Designing a nanobody against a bacterial CBS domain-containing protein

The nanobody covered a mixed surface on its target, a bacterial CBS domain-containing protein. Loops and strands offered valines, alanines and prolines for nonpolar packing, with a helix alongside and a run of acidic residues available for charge pairing. Every structure and every change in binding described here came from computation, and none was measured.

Target sequence: MKVKQIMTNPVVAVAMDDSLGKVKRIFEDTHFHHLLVVDDEKLMGVISDRDLLKALSPRIGTPAETSADLAILDRRAHQIMTRKLISLDDSASVKDAVDIFNQHSISCIPIVNKDRKPVGIVSWRDIMQELGKVTNNRG

Starting nanobody sequence: QVQLVESGGGLVQPRGSLRLSCAASGFFTMVFPMSWYRQAPGKEREMVSTINYRSDKINYSDSVKGRFTISRDNAKNTVYLHMNSLKPEDTAVYYCNANAPWKIPWGQGTQVTVSS

Co-folded model of the target and the binder:
């Protein structure tokens, strides 16, 4: 089984100069836990909802929020993204993804094509959902 | 899911002008190059113009060069086609789409009719 058969696509992507306010709205509207940062059609990084949470003030959206807290939303995606990525190509196996997850403390693996363009994301959730299909299909 | 919506078409006289818009619904951010296409009756869909995210790589087909201008507003997640000096041969349904590594469904398009 190849990663392209279970990966999440279309992926959620932003540009490097997109604001954290835009990133926040995307996570609120989509319930995705990761998004890709793209420049010139190529994968540059990943932002998780946890990365965003660490970058934002906990006061945002509360009565205690300040203008300085809101100014954090004007920071750019590239300023908080994870740049050193472990990725797989779309012909890689699900076992390759499992091996990477077992070897590294990461929450997602970006999937790229031969032109280094992002085509999807694989998470543990994607793998667990596929395992759920196999267990449900047993007689 | 992603849905592209084209608008701004209509009936115009020769040498007239129209401005087409293409917006995306949902979570789709137009981070990839966007293109306008057109399909005249009985013909295959053809590319008209392409613009990258930064608007610094723009191409036009020979048939529209100098008459059409593509632009984009990334804050509004919208792409435009400004059509000037319209000719009867520009009559077609106009579509937008992305040059992305995955398939984006085609929208309904917007009809442009230039009277003869």
């Amino acid at each position: 089984m190849k990663v392209k058969q279970i990966m999440t696509n279309p992926v959620v992507a932003v540009a490097m100069d997109d604001s954290l306010g835009k990133v926040k709205r995307i996570f609120e509207d989509t319930h995705f836990h990761h998004l890709l940062v793209v420049d010139d059609e190529k994968l540059m990084g990943v932002i998780s909802d946890r990365d965003l949470l660490k970058a934002l003030s906990p006061r945002i959206g509360t009565p205690a929020e300040t203008s300085a807290d809101l100014a954090i939303l004007d920071r750019r995606a590239h300023q908080i993204m994870t740049r050193k990525l472990i990725s797989l190509d779309d012909s890689a196996s699900v076992k390759d993804a499992v091996d990477i997850f077992n070897q590294h403390s990461i929450s997602c693996i970006p999937i790229v094509n031969k032109d280094r363009k992002p085509v999807g994301i694989v998470s543990w959730r994607d793998i667990m959902q596929e395992l759920g299909k196999v267990t449900n299909n047993r007689g | 899911q992603v849905q592209l919506v084209e608008s701004g078409g209509g009936l115009v006289q020769p040498r007239g002008s129209l401005r087409l818009s293409c917006a995306a619904s949902g979570f789709f951010t137009m981070v990839f190059p966007m293109s306008w296409y057109r399909q005249a009756p009985g013909k295959e869909r053809e590319m008209v113009s392409t613009i990258n995210y930064r608007s610094d790589k723009i191409n036009y087909s020979d048939s529209v060069k100098g008459r059409f201008t593509i632009s984009r507003d990334n804050a509004k997640n919208t792409v435009y086609l400004h059509m000037n000096s319209l000719k009867p041969e520009d009559t077609a349904v106009y579509y937008c789409n992305a040059n992305a590594p995955w398939k984006i469904p085609w929208g309904q398009g917007t009809q442009v009719t230039v009277s003869s």

Residues are numbered sequentially along each chain, without an antibody numbering scheme. In the starting model, the binder's first recognition loop, CDR1, supplied mostly nonpolar contacts. CDR2 paired Arg54 and Lys57 with target Asp39 and Asp40, respectively, and CDR3 laid Pro101 and Trp102 against target Val119 and nearby residues. Each candidate was made from the running best, initially this design, and compared with it.

1. Phe32→Leu in CDR1 was predicted to weaken binding greatly. The binder's phenylalanine had rested against target Val38, Glu41 and Pro118, and with leucine the nanobody could not be placed reliably. Leucine is also hydrophobic, so the loss suggested that this site needed the size or flat face of a ring. The starting design remained the running best.

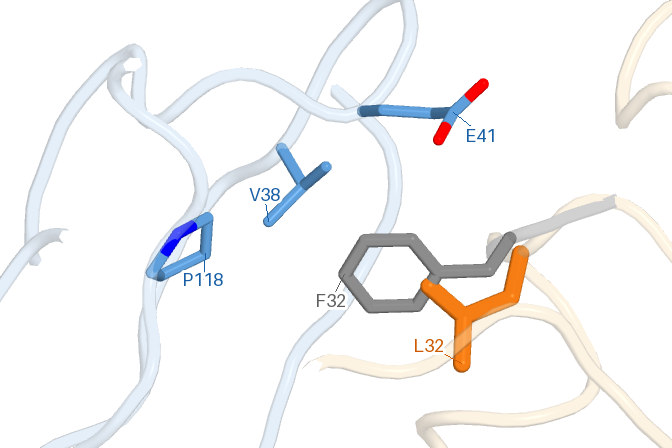
Phe32→Leu is laid onto the earlier pose near target Val38, Glu41 and Pro118, with the old side chain gray, the new one orange and target residues blue. These views use one predicted model apiece and draw its polar contacts as dashes; the discussion ignores those that don't recur across predictions.

2. With Thr29→Val in CDR1 and Arg54→Leu in CDR2, computed binding went down sharply. Thr29 had formed a hydrogen bond to the backbone of target Ala13, and Arg54 a salt bridge to target Asp39. No dependable complex emerged. Valine resembles threonine in shape but lacks its hydroxyl, and leucine has no charge, so either loss could have mattered. Neither mutation was kept.

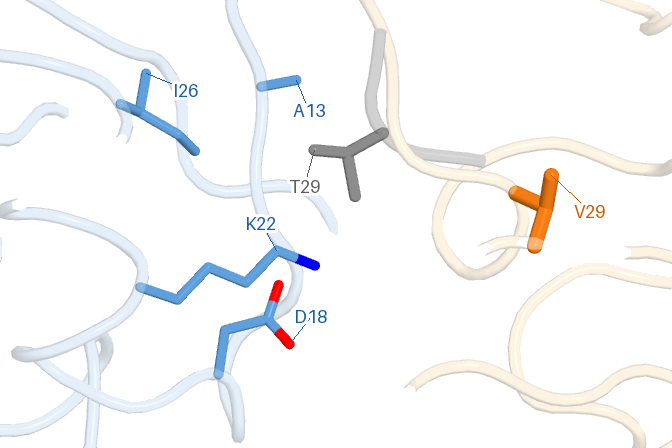
Thr29→Val is overlaid on the earlier pose beside target Ala13, Asp18, Lys22 and Ile26.

3. The predicted effect of Phe27→Tyr with Phe32→Asp, both in CDR1, was strongly negative. Binder Phe27 had lain against Val12, Thr30 and Phe32 of the target. The candidate had no convincing bound arrangement and was dropped. Aspartate at binder position 32 removed a ring and probably brought a like charge close to target Glu41, although its cost could not be separated from that of the hydroxyl added at position 27.

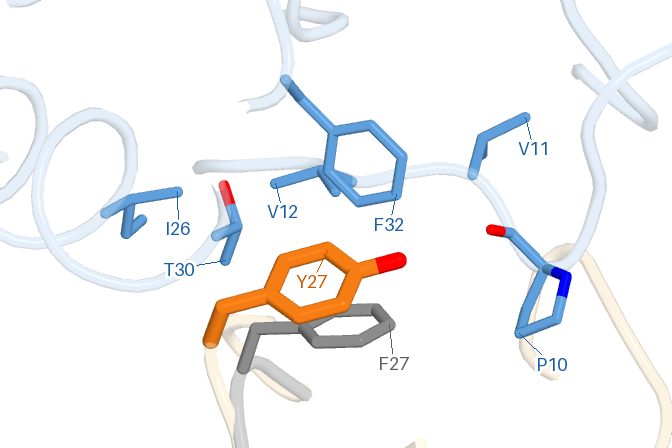
Phe27→Tyr is shown on the earlier pose among target residues including Val12, Thr30 and Phe32.

4. Phe27→Ile in CDR1 together with Arg54→Phe in CDR2 was expected to reduce affinity substantially. The first put a branched aliphatic side chain where a ring had met target Val12, Thr30 and Phe32, while the second removed the charge facing target Asp39. The modelled placement was too uncertain to reveal new contacts, and the running best was unchanged.

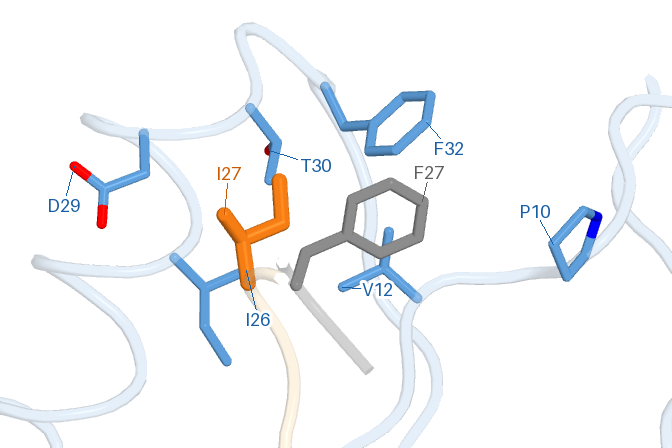
Phe27→Ile is superimposed on the earlier pose near target Val12, Ile26, Thr30 and Phe32.

5. Pro33→Asp in CDR1 was predicted to impair binding severely. The proline had leaned on target Glu41, and the mutant gave no trustworthy pose. Proline restricts the backbone, so its replacement may have loosened the loop, and aspartate may also have been repelled by the target's glutamate. The binder kept Pro33.

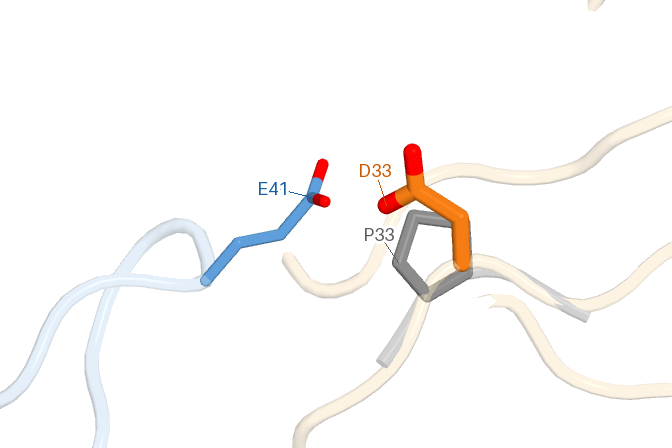
Pro33→Asp is laid onto the earlier pose next to target Glu41.

6. For Arg54→Phe alone in CDR2, computed binding went down. Phenylalanine could not replace the salt bridge to target Asp39, and the nanobody's position became uncertain, suggesting that a positive charge was useful here. The decline was milder than in candidate 4, which implied that Phe27→Ile had carried an additional cost there. Arginine was retained.

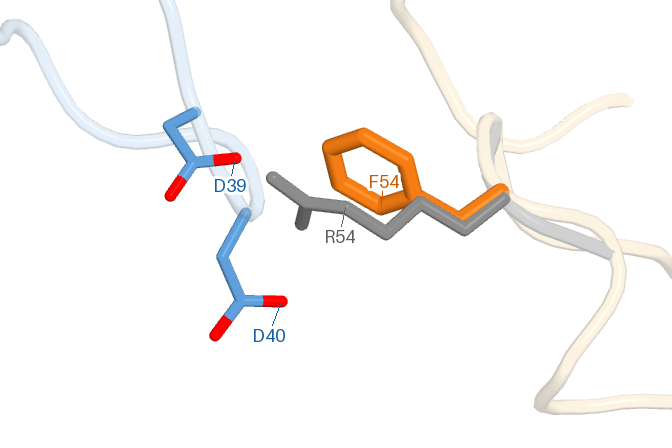
Arg54→Phe is overlaid on the earlier pose beside target Asp39 and Asp40.

7. Phe32→Trp in CDR1 together with Trp102→Phe in CDR3 was predicted to strengthen binding. Trp32 met the same target residues as before, Val38, Glu41 and Pro118, and its broader ring plausibly covered them better. The smaller Phe102 stayed on target Pro10 and Val11 but exchanged Val119 for Asn9. Elsewhere, binder Val2 and Phe28 came to rest on target Val11, and binder Thr29 formed a backbone-to-backbone hydrogen bond with that same valine. This comparison could not credit either mutation alone. Both were carried forward in the new running best.

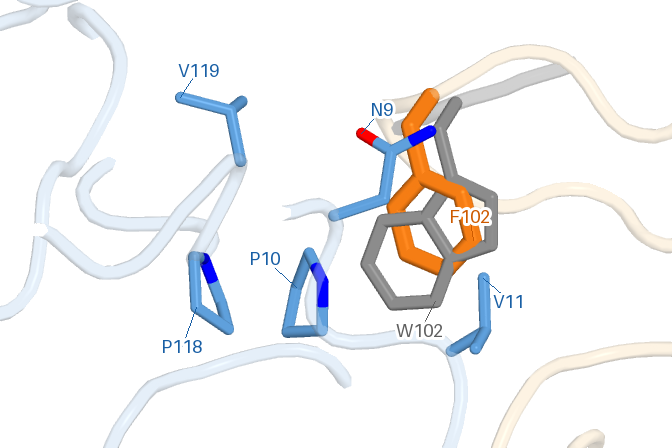
Trp102→Phe is shown with target Asn9, Pro10, Val11, Pro118 and Val119.

8. Phe27→Leu in CDR1 had a large negative predicted effect. In the running best, Phe27 touched target Thr30, and leucine did so too, so the contacts did not explain the loss. The ring may have helped to shape the binder's loop, and it stayed in place.

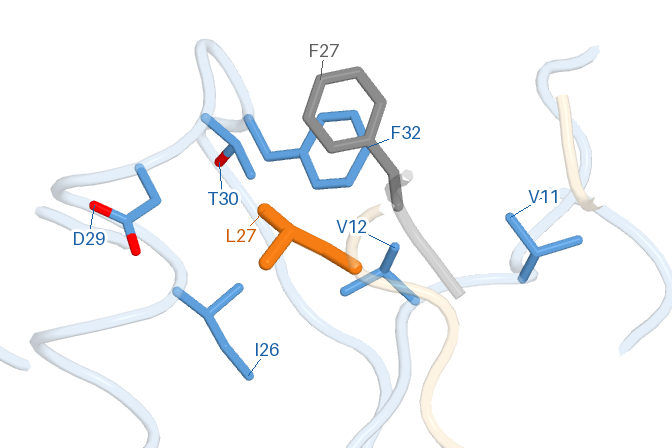
Phe27→Leu appears among target Val11, Val12, Ile26, Asp29, Thr30 and Phe32.

9. Phe27→Asn at the same CDR1 position was expected to reduce affinity. Asparagine lay against target Val12 instead of Thr30, and the backbone hydrogen bond between binder Thr29 and target Val11 disappeared, suggesting that the disturbance spread along the loop. Polar asparagine nevertheless cost less than leucine had, so hydrophobicity alone could not account for the preference for phenylalanine. The running best stood.

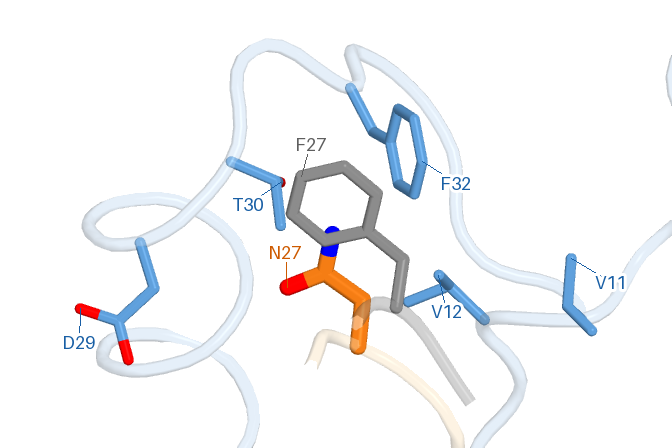
Phe27→Asn is shown near target Val11, Val12, Asp29, Thr30 and Phe32.

10. When Phe27→Ile in CDR1 was combined with Phe102→Thr in CDR3, computed binding went down steeply. One ring had contacted target Thr30, and the other target Asn9, Pro10 and Val11. The candidate found no reliable position on the target and was discarded. Smaller, branched side chains may have left too little packing surface, but the share of each mutation was unknown.

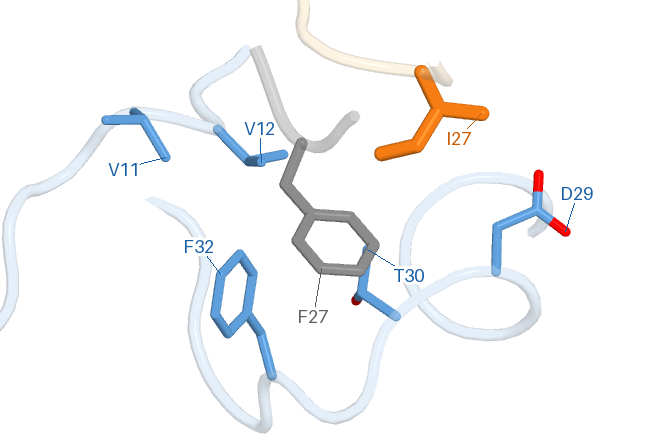
Phe27→Ile is laid onto the earlier pose near target Val11, Val12, Asp29, Thr30 and Phe32.

11. Phe28→Tyr in CDR1 was predicted to improve binding. Whereas Phe28 had sat on target Val11, Tyr28 lay along the target's helix, against Ile26 and Asp29, with a hydrogen bond to Asp29 and a backbone hydrogen bond to Lys22. Binder Thr29 gained hydrogen bonds to target Asp18 and Lys22, and the salt bridge from binder Lys57 to target Asp40, seen in the starting model, returned. In exchange, binder Val2 and Thr29 lost their contacts with target Val11, and binder Phe27 left target Thr30. The added hydroxyl apparently favored a different seating of CDR1, where the side chain could both pack and hydrogen-bond. This candidate became the running best.

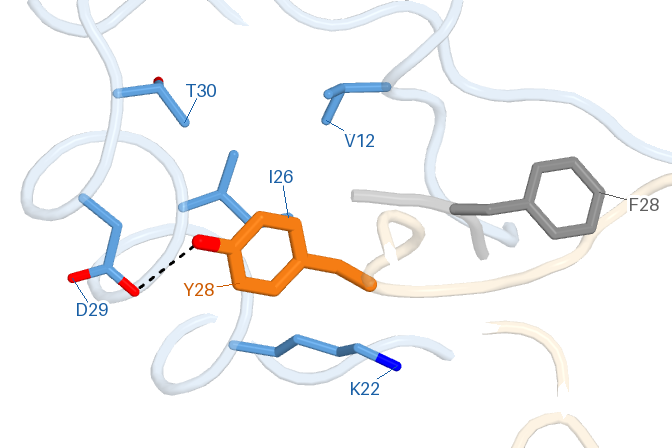
Phe28→Tyr is shown with the old binder laid onto the new pose, near target Val12, Lys22, Ile26, Asp29 and Thr30.

12. Tyr28→Lys in CDR1 was expected to reduce affinity greatly. The ring that had covered target Ile26 and Asp29 was gone, and no credible complex was obtained. Lysine could in principle have paired with that aspartate, but it offered no flat packing face and may have been repelled by target Lys22. Tyr28 was kept.

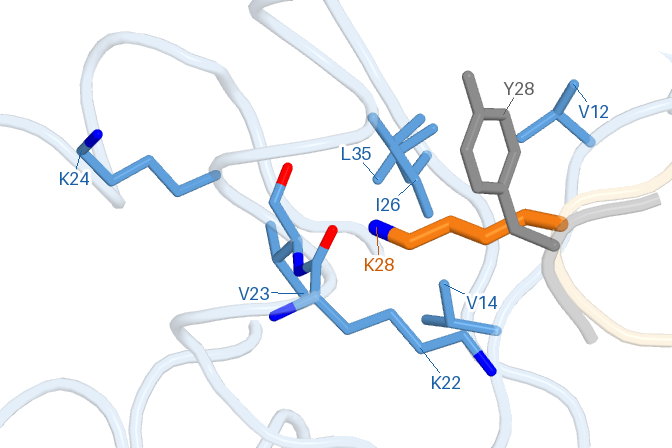
Tyr28→Lys is overlaid on the earlier pose among target residues including Val12, Lys22, Lys24 and Ile26.

13. Thr29→Tyr in CDR1 was predicted to weaken binding markedly. Threonine had nestled against target Asp18 and hydrogen-bonded to both it and Lys22, whereas tyrosine found no consistent partner. The nanobody shifted: its Tyr28 lost the hydrogen bonds to target Lys22 and Asp29, and its Pro101 left target Pro118. A hydrogen bond gained between binder Tyr53 and target Asp18 did not compensate. The ring was probably too bulky for this polar site, and the mutation was rejected.

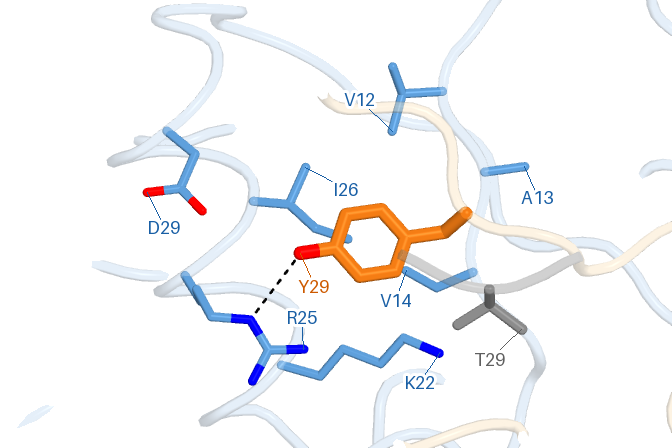
Thr29→Tyr appears with target residues including Ala13, Lys22, Ile26 and Asp29.

14. The predicted effect of Trp32→Phe, which restored the original CDR1 residue, was negative. Phenylalanine still reached target Glu41 and Pro118 but no longer Val38. Binder Val31 also lost contact with target Ala13, as did binder Pro101 with target Pro118. This reversal isolated a contribution from tryptophan in this background and, with candidate 1, suggested that the site preferred a broad aromatic surface. Trp32 remained.

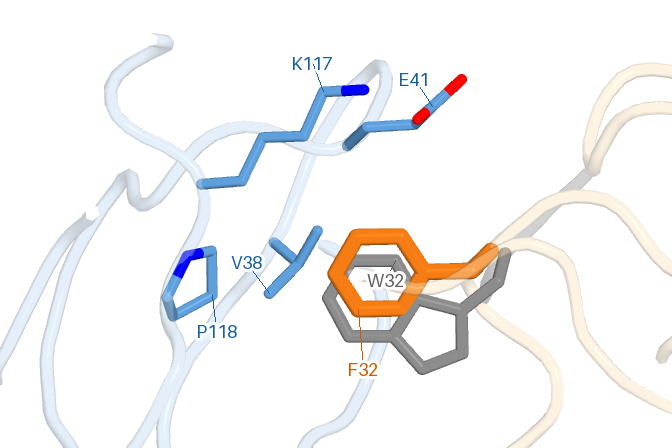
Trp32→Phe is shown beside target Val38, Glu41, Lys117 and Pro118.

15. With Phe27→His in CDR1 and Asn52→Thr in CDR2, computed binding went down a long way. Phe27 had only grazed target Val11, and Asn52 had hardly reached target Asp40. His27 settled against target Arg25 and Asp29, hydrogen-bonding to the latter, while Thr52 made no lasting contact. Binder Pro101 picked up target Lys117, but binder Tyr28 lost its packing against target Ile26 and its hydrogen bonds to Lys22 and Asp29. Histidine may have displaced the tyrosine from the helix, though an effect of Thr52 could not be excluded. Neither mutation was adopted.

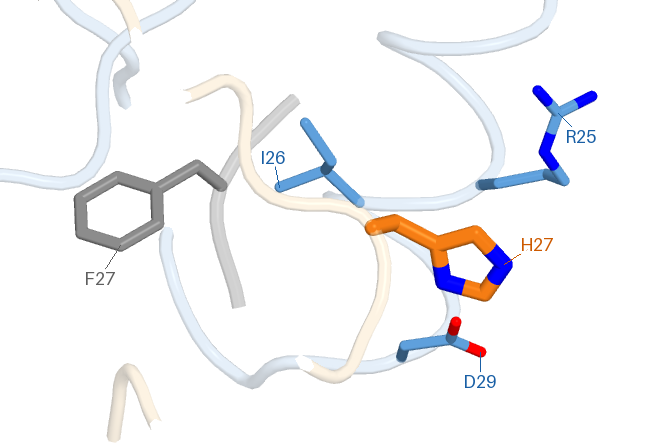
Phe27→His is shown with the old binder laid onto the new pose, near target Arg25, Ile26 and Asp29.

The best design overall was candidate 11, carrying Phe28→Tyr, Phe32→Trp and Trp102→Phe. Its predicted binding was far better than that of the starting nanobody, and its interface was modelled with moderate confidence.

Final nanobody sequence: QVQLVESGGGLVQPRGSLRLSCAASGFYTMVWPMSWYRQAPGKEREMVSTINYRSDKINYSDSVKGRFTISRDNAKNTVYLHMNSLKPEDTAVYYCNANAPFKIPWGQGTQVTVSS

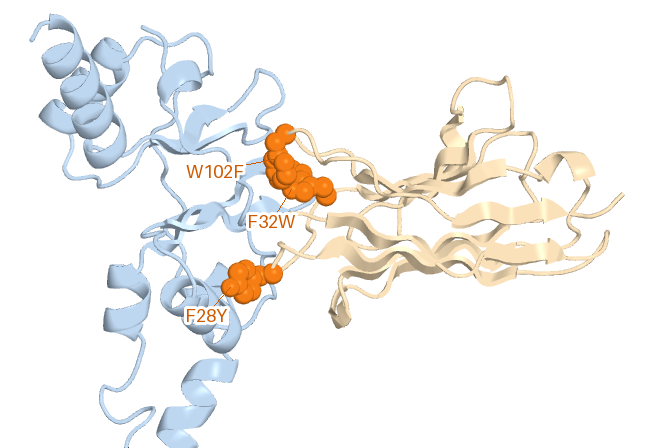
The whole final complex is shown with the target pale blue, the binder pale orange and the side chains that differ from the start as orange spheres.

Against this target, the predictions favored an interface led by CDR1: tyrosine at binder position 28 to pack and hydrogen-bond along the helix, a small polar threonine at 29 for target Asp18 and Lys22, and tryptophan at 32 across target Val38, Glu41 and Pro118. In CDR2, positive side chains at 54 and 57 matched target Asp39 and Asp40, although only position 54 was tested. Binder Val31, Pro33, Tyr53, Pro101 and Phe102 completed the packing, with the benefit of Phe102 itself unresolved. The predictions also favored keeping binder Phe27, despite its slight final contact. They argued against smaller side chains at binder position 32, acidic ones facing target Glu41, lysine at 28, a bulky ring at 29 and loss of the charge at 54.